A binder at this site faces a mixed surface of strands, loops and a short stretch of helix, where greasy side chains lie among polar and charged ones. It has to cover the former while replacing the water it takes from the latter. The target is a contractile injection system protein of the VgrG/Pvc8 family from Xenorhabdus, possibly a single domain of it.

Target sequence: MFTLITENLPEQTFAVVDFSLNEPLSSPFRLEATLTCKTPEIDFADVLDKNVAFAVHRNGQVERQITGMVTHFSLQSTGRHRSHYHITIQPPLWRASPDSG

Starting minibinder, 84 residues: MPKVKQLSEELIVLEFETSEEALDFLRSQGFDSLAENLRAAVEEGAPLSPEYFTREFEHEGNRYQARGIPIKKDGSIEIYARRV

All structures and binding effects here are computed predictions, and none is measured. Each step makes one or more swaps in the incumbent, the best binder so far, and is judged against it.

## Step 1: Pro50Arg

Pro50, in the binder's third helix, rests against target His72 and His86. Under Pro50Arg, the predicted affinity moves upward. Arginine forms a salt bridge with target Glu32 and both packs and hydrogen-bonds with His86, so its reach and polar tip probably suit this patch. Elsewhere, the salt bridge to target Asp49 passes from binder Arg82 to Arg67. The swap is kept.

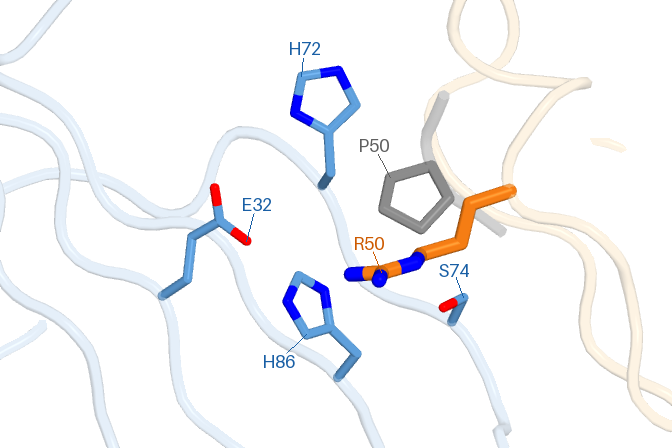
Pro50Arg with target Glu32, His72, Ser74 and His86; in close-ups the old side chain is gray, the new one orange and the target's residues blue. Here and below, any dashes link polar atoms that lie close in one sampled model; the discussion ignores those that don't recur across predictions.

## Step 2: Ala46Ile and Pro70Asn

Binder Ala46, in a loop, has no steady target contact, while Pro70, in the fourth strand, lies against target Phe44. Together the swaps improve predicted binding. Ile46 stays unengaged and Asn70 still meets Phe44, but the pose shifts. Binder Ile69 gains backbone hydrogen bonds to target Ser74 and Leu75, and Arg82 regains Asp49, while binder Phe53 leaves Ser74 and Tyr80 leaves target Ala45. Removing proline may let the strand pair better, though neither swap is tested alone. Both carry forward.

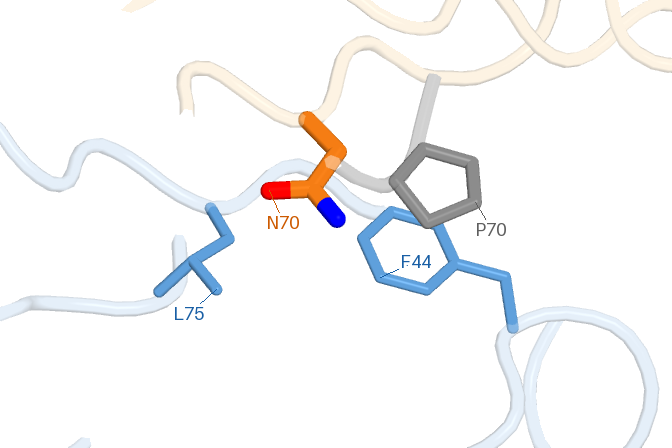
Pro70Asn with target Phe44 and Leu75.

## Step 3: Gly68Leu and Lys73Gln

Gly68, in the binder's fourth strand, grazes target His72, Phe73 and Ser74; its loop residue Lys73 has no lasting contact. Predicted binding after these swaps is far weaker, and no reliable pose emerges. Leucine may crowd the closely paired strands, but the glutamine could also be responsible. Both are dropped.

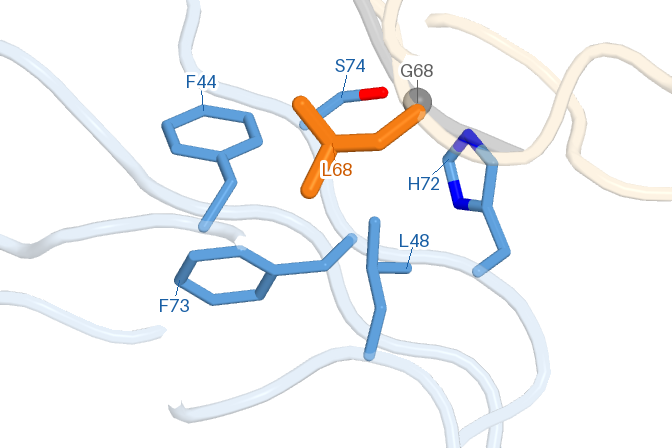
Gly68Leu, laid onto the earlier pose, with target Phe44, Leu48, His72, Phe73 and Ser74.

## Step 4: Ile71Met

Ile71, on the same binder strand, only brushes target Leu75. Under Ile71Met, the computed affinity hardly moves. Methionine lies more fully against Leu75, perhaps offsetting that gain with its greater flexibility. Isoleucine stays.

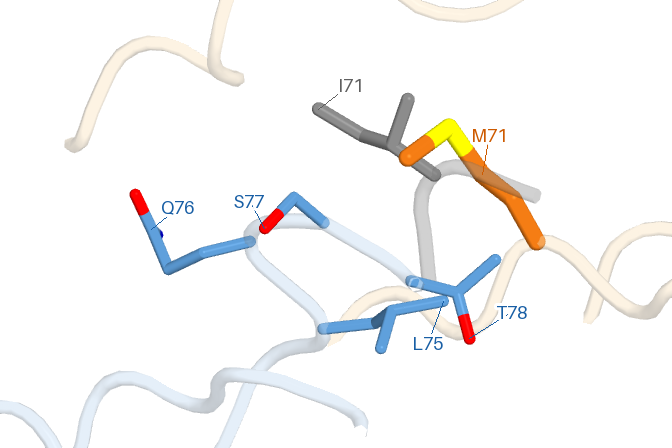
Ile71Met with target Leu75, Gln76, Ser77 and Thr78.

## Step 5: Glu51Val

Glu51, in the binder's third helix, makes no consistent contact with the target. Glu51Val greatly weakens predicted binding and leaves the placement uncertain. The contacts do not explain this, although valine is a poor helix former and the swap removes a charge. The incumbent stands.

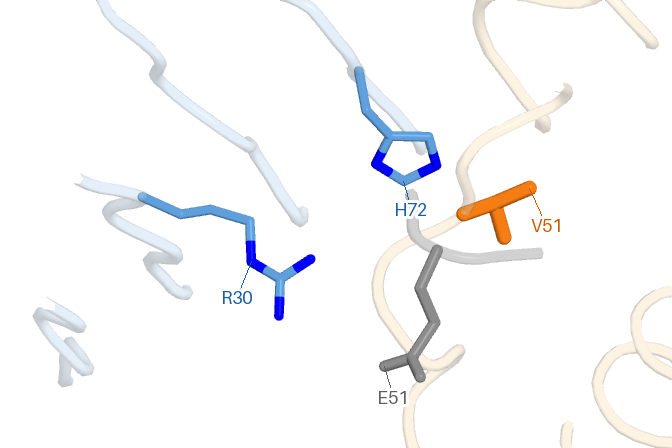
Glu51Val, laid onto the earlier pose, with target Arg30 and His72.

## Step 6: Arg82His

Arg82, in the binder's fifth strand, forms a salt bridge with target Asp49. Modelled binding after Arg82His is about the same. Histidine hydrogen-bonds to that aspartate, suggesting that a polar partner is enough here without a full charge. Arginine is retained.

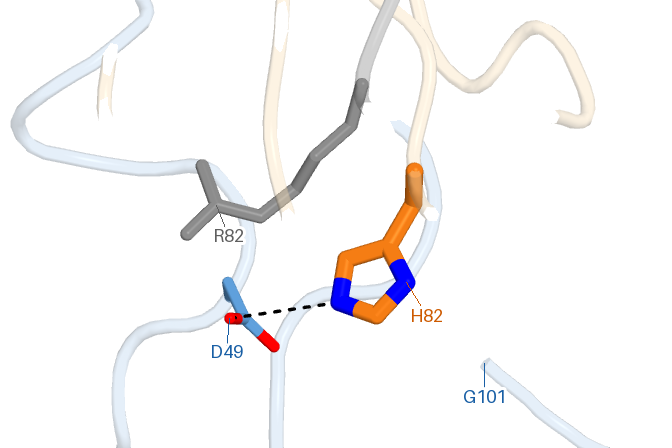
Arg82His with target Asp49 and Gly101.

## Step 7: Leu11Phe

Leu11, in the binder's second strand, lightly touches target Leu48. Under Leu11Phe, the predicted affinity falls sharply. The ring presses on target Leu48 and Asp49, and the pose shifts. Its bulk may push the binder out of a better fit, so added contact need not mean a gain. The swap is rejected.

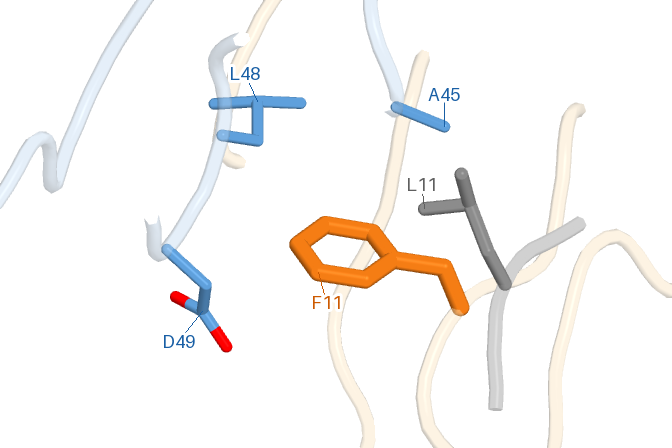
Leu11Phe with target Ala45, Leu48 and Asp49.

## Step 8: Arg67Gly

Arg67, in the binder's fourth strand, shares a backbone hydrogen bond with target Phe73. Arg67Gly severely weakens computed binding, with no dependable pose. Glycine can make the same backbone bond, so the likely cost is the missing side chain or a looser strand. Arginine remains.

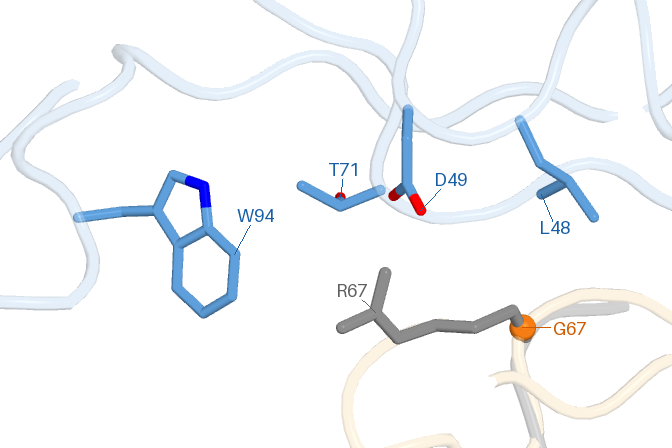
Arg67Gly, laid onto the earlier pose, with target Leu48, Asp49, Thr71 and Trp94.

## Step 9: Phe53His

Phe53, in the binder's third helix, packs against target His72. Predicted binding after Phe53His is essentially unchanged. Histidine only skims target Arg30 and His72, which suggests that a smaller, more polar ring is tolerated. The incumbent keeps phenylalanine.

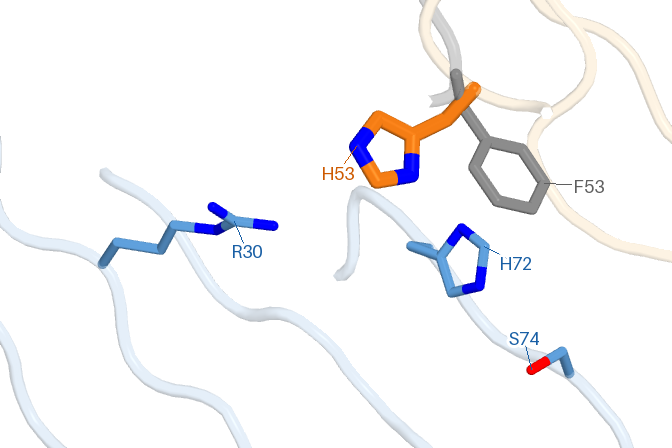
Phe53His with target Arg30, His72 and Ser74.

## Step 10: Leu11Ile and Pro47Ser

Binder Leu11 grazes target Leu48, and Pro47, in a binder loop, grazes target Gln76. Under this pair, the modelled affinity drops steeply and the binder finds no settled position. Position 11 may be sensitive to shape, or serine may loosen the loop; the two effects cannot be separated. Neither swap is kept.

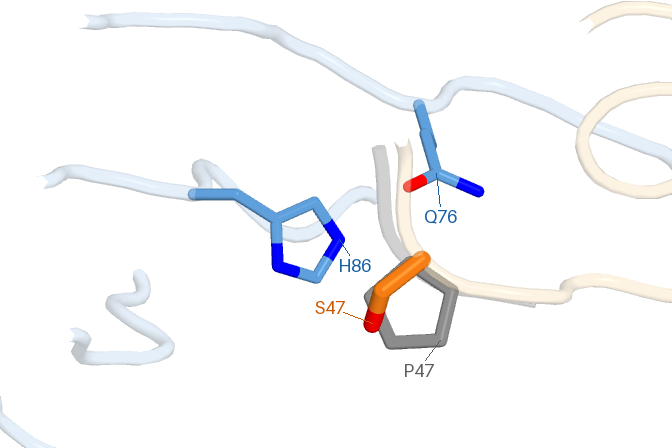
Pro47Ser, laid onto the earlier pose, with target Gln76 and His86.

## Step 11: Ala41Ile and Leu48Lys

Ala41, in the binder's second helix, has no steady contact, while the binder's own Leu48, in a loop, rests on target Ser74. The pair has little effect on predicted binding. Lys48 loses that contact, Ile41 brushes target Leu75 and Gln76, and binder Lys73 gains packing and a backbone hydrogen bond with target Glu41. Small gains and losses may cancel. The incumbent is unchanged.

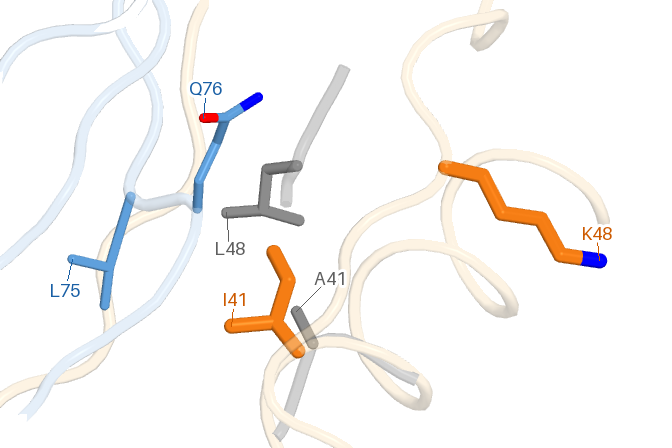
Leu48Lys and Ala41Ile with target Leu75 and Gln76, the old binder laid onto the new pose.

## Step 12: Arg67Leu

This step returns to binder Arg67 and its backbone bond with target Phe73. Computed binding after Arg67Leu is far weaker, again without a trustworthy pose. Since both leucine and glycine fail, flexibility alone is an unlikely explanation. Arginine's long, polar side chain probably matters, having reached target Asp49 and the Thr71 backbone in earlier poses. It stays.

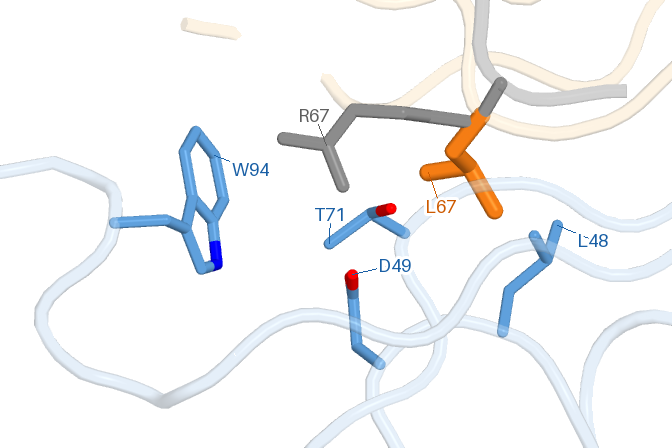
Arg67Leu, laid onto the earlier pose, with target Leu48, Asp49, Thr71 and Trp94.

## Step 13: Lys72Arg

Lys72, in the binder's fourth strand, holds no steady target contact. Under Lys72Arg, the predicted affinity rises. Arginine forms a salt bridge with target Glu41, and binder Lys73 adds a backbone hydrogen bond to the same residue. Binder Leu48 and Phe53 also settle against target Leu75 and Ser74, respectively. The charge is unchanged, so the gain plausibly comes from arginine's reach and its broad, hydrogen-bonding tip. This becomes the incumbent.

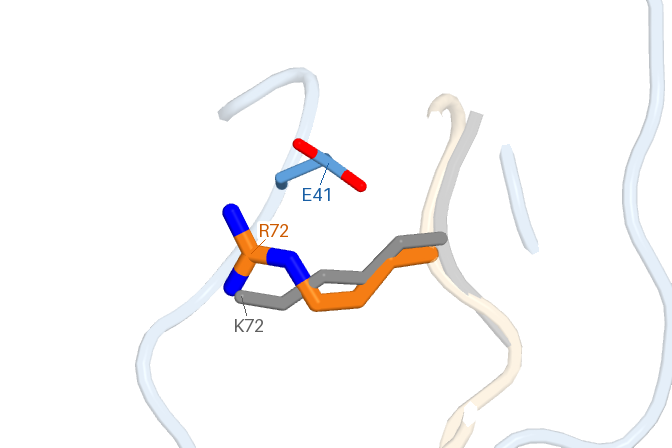
Lys72Arg with target Glu41, the old binder laid onto the new pose.

## Step 14: Asn62Arg

Asn62, in the binder's fourth strand, sits away from the target. Asn62Arg greatly weakens modelled binding, and no convincing pose remains. No interface contact accounts for this; a disturbance of the binder's own fold is one possibility. The swap is discarded.

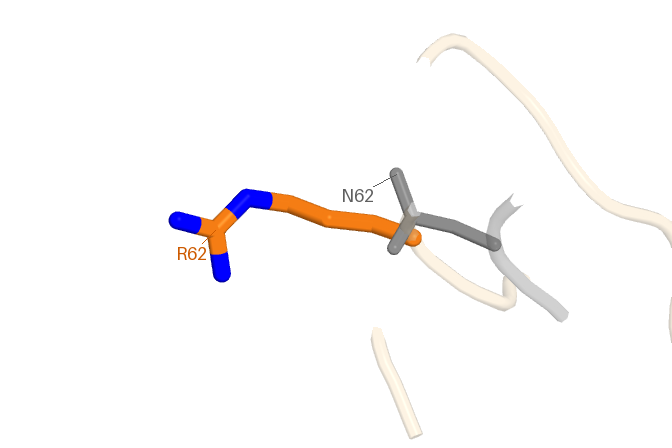
Asn62Arg, with no target residue close enough to draw.

## Step 15: Leu7Phe and Phe53Met

Binder Leu7, in a loop, just reaches target Ala45, and Phe53 lies against target His72 and Ser74. Predicted binding after the two swaps is much weaker. Phe7 packs against target Phe44 and Ala45, Met53 keeps only His72, and the pose shifts. Binder Leu48 trades target Leu75 for Ser74, the bonds to Gln76 rearrange, and Arg50 loses its packing on His86. Either added bulk at 7 or the lost ring at 53 could unseat the binder. Both swaps are dropped.

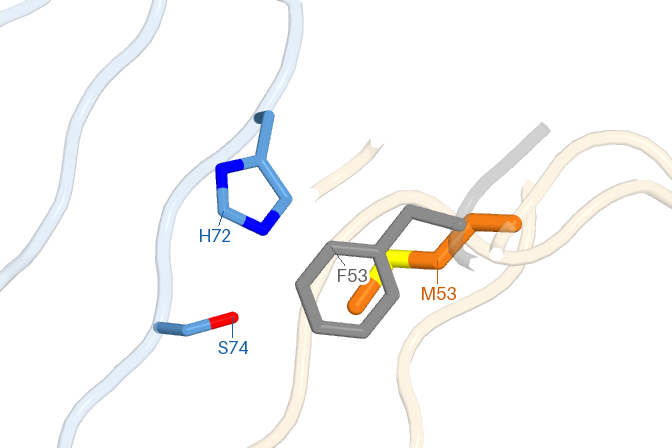
Phe53Met with target His72 and Ser74.

## Step 16: Gln65Glu

Gln65, in the binder's fourth strand, has no regular target contact. Under Gln65Glu, the computed affinity moves downward. Glutamate makes none either, but binder Leu48 loses target Leu75 and Gln76, and Phe53 loses Ser74. Binder Arg50 gains target His72 and Thr88 while approaching the like charge of target Arg30. These changes may explain the loss, though their link to position 65 is unclear. Glutamine stays.

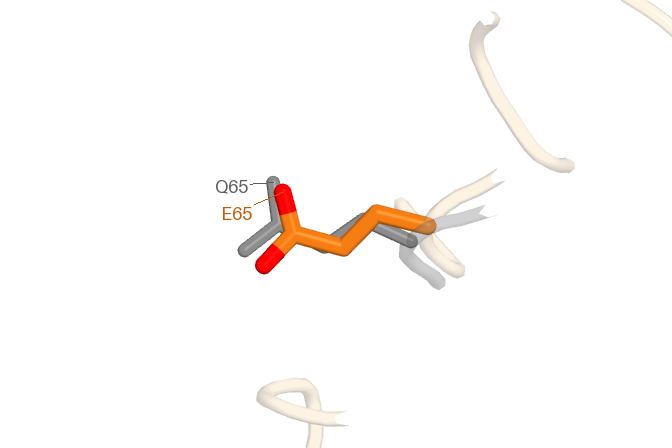
Gln65Glu, with no target residue close enough to draw.

## Step 17: Tyr80Arg

Tyr80, in the binder's fifth strand, covers target Phe44 and Leu48. Tyr80Arg sharply weakens predicted binding. The binder adopts a different pose, with Arg80 against target Phe2 and salt-bridged to Glu63. A charged side chain probably cannot replace the ring on the original hydrophobic patch. Tyrosine is retained.

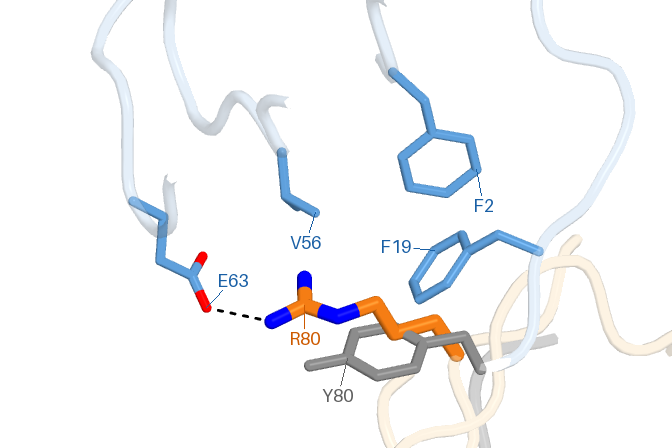
Tyr80Arg with target Phe2, Phe19, Val56 and Glu63, the old binder laid onto the new pose.

## Step 18: Met1Gly

Met1, at the binder's amino terminus, has no stable contact with the target. Predicted binding after Met1Gly is stronger. Glycine is equally unengaged, and the only addition is binder Phe53 packing against target His86. The contacts do not show how this distant swap helps. It is carried forward.

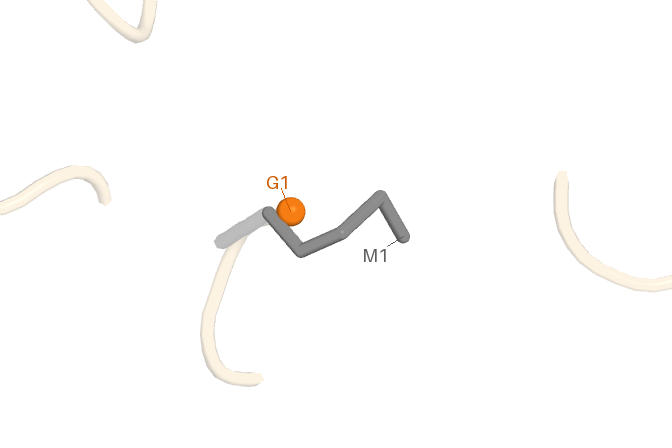
Met1Gly, with no target residue close enough to draw.

## Step 19: Glu9Pro and Ser33Ala

Neither Glu9, in a binder loop, nor Ser33, in its second helix, touches the target steadily. Under these swaps, the modelled affinity declines. Both positions remain out of contact, yet binder Leu48 slips from target Leu75 and Gln76 to Ser74. Binder Arg50 exchanges packing on target His86 for Glu32 and nears Arg30. The resemblance to step 16 suggests an indirect change in seating, attributable to neither swap alone. The incumbent holds.

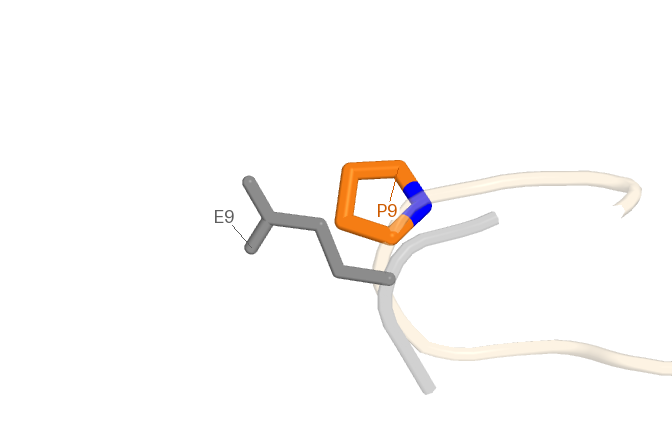
Glu9Pro, with no target residue close enough to draw.

## The final design

The best design is the incumbent from step 18, carrying Met1Gly, Ala46Ile, Pro50Arg, Pro70Asn and Lys72Arg. Its predicted binding is far stronger than that of the starting binder, and its interface is modelled with confidence.

Final sequence: GPKVKQLSEELIVLEFETSEEALDFLRSQGFDSLAENLRAAVEEGIPLSREYFTREFEHEGNRYQARGINIRKDGSIEIYARRV

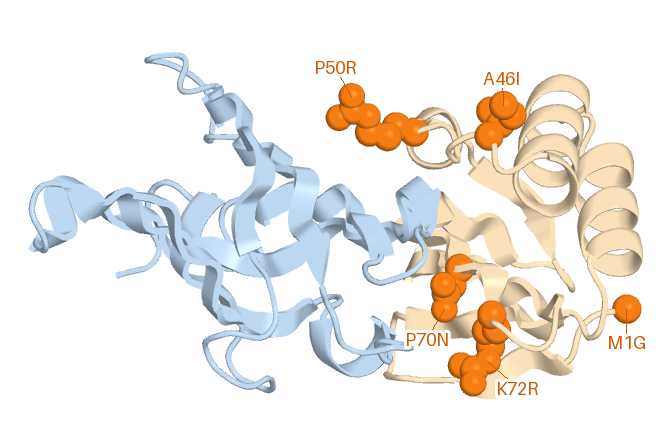
The final complex, with the target pale blue, the binder pale orange and side chains that differ from the start as orange spheres.

## What this target wants

The predictions favor a binder strand paired with target residues 73 to 75 through the backbones of Arg67 and Ile69, with a further backbone bond from binder Leu48 to target Gln76. They favor arginine at 67, where it also bonds to the target's Thr71 backbone, and probably a small residue at 68.

Around that pairing, they favor arginines at binder positions 50 and 72, reaching target Glu32 and Glu41, and arginine or histidine at 82 for Asp49. Hydrophobic cover comes from binder Tyr80 over target Phe44 and Leu48, Leu11 beside that same leucine, and isoleucine or methionine at 71 against Leu75. Binder position 53, near target His72, accepts phenylalanine or histidine.

The predictions argue against a bulky ring at binder position 11, arginine at 80, glycine or leucine at 67, and swaps that bring Arg50 toward target Arg30. They also caution against treating residues without target contacts as free to change, since swaps at binder positions 51, 62 and 65 each cost predicted affinity.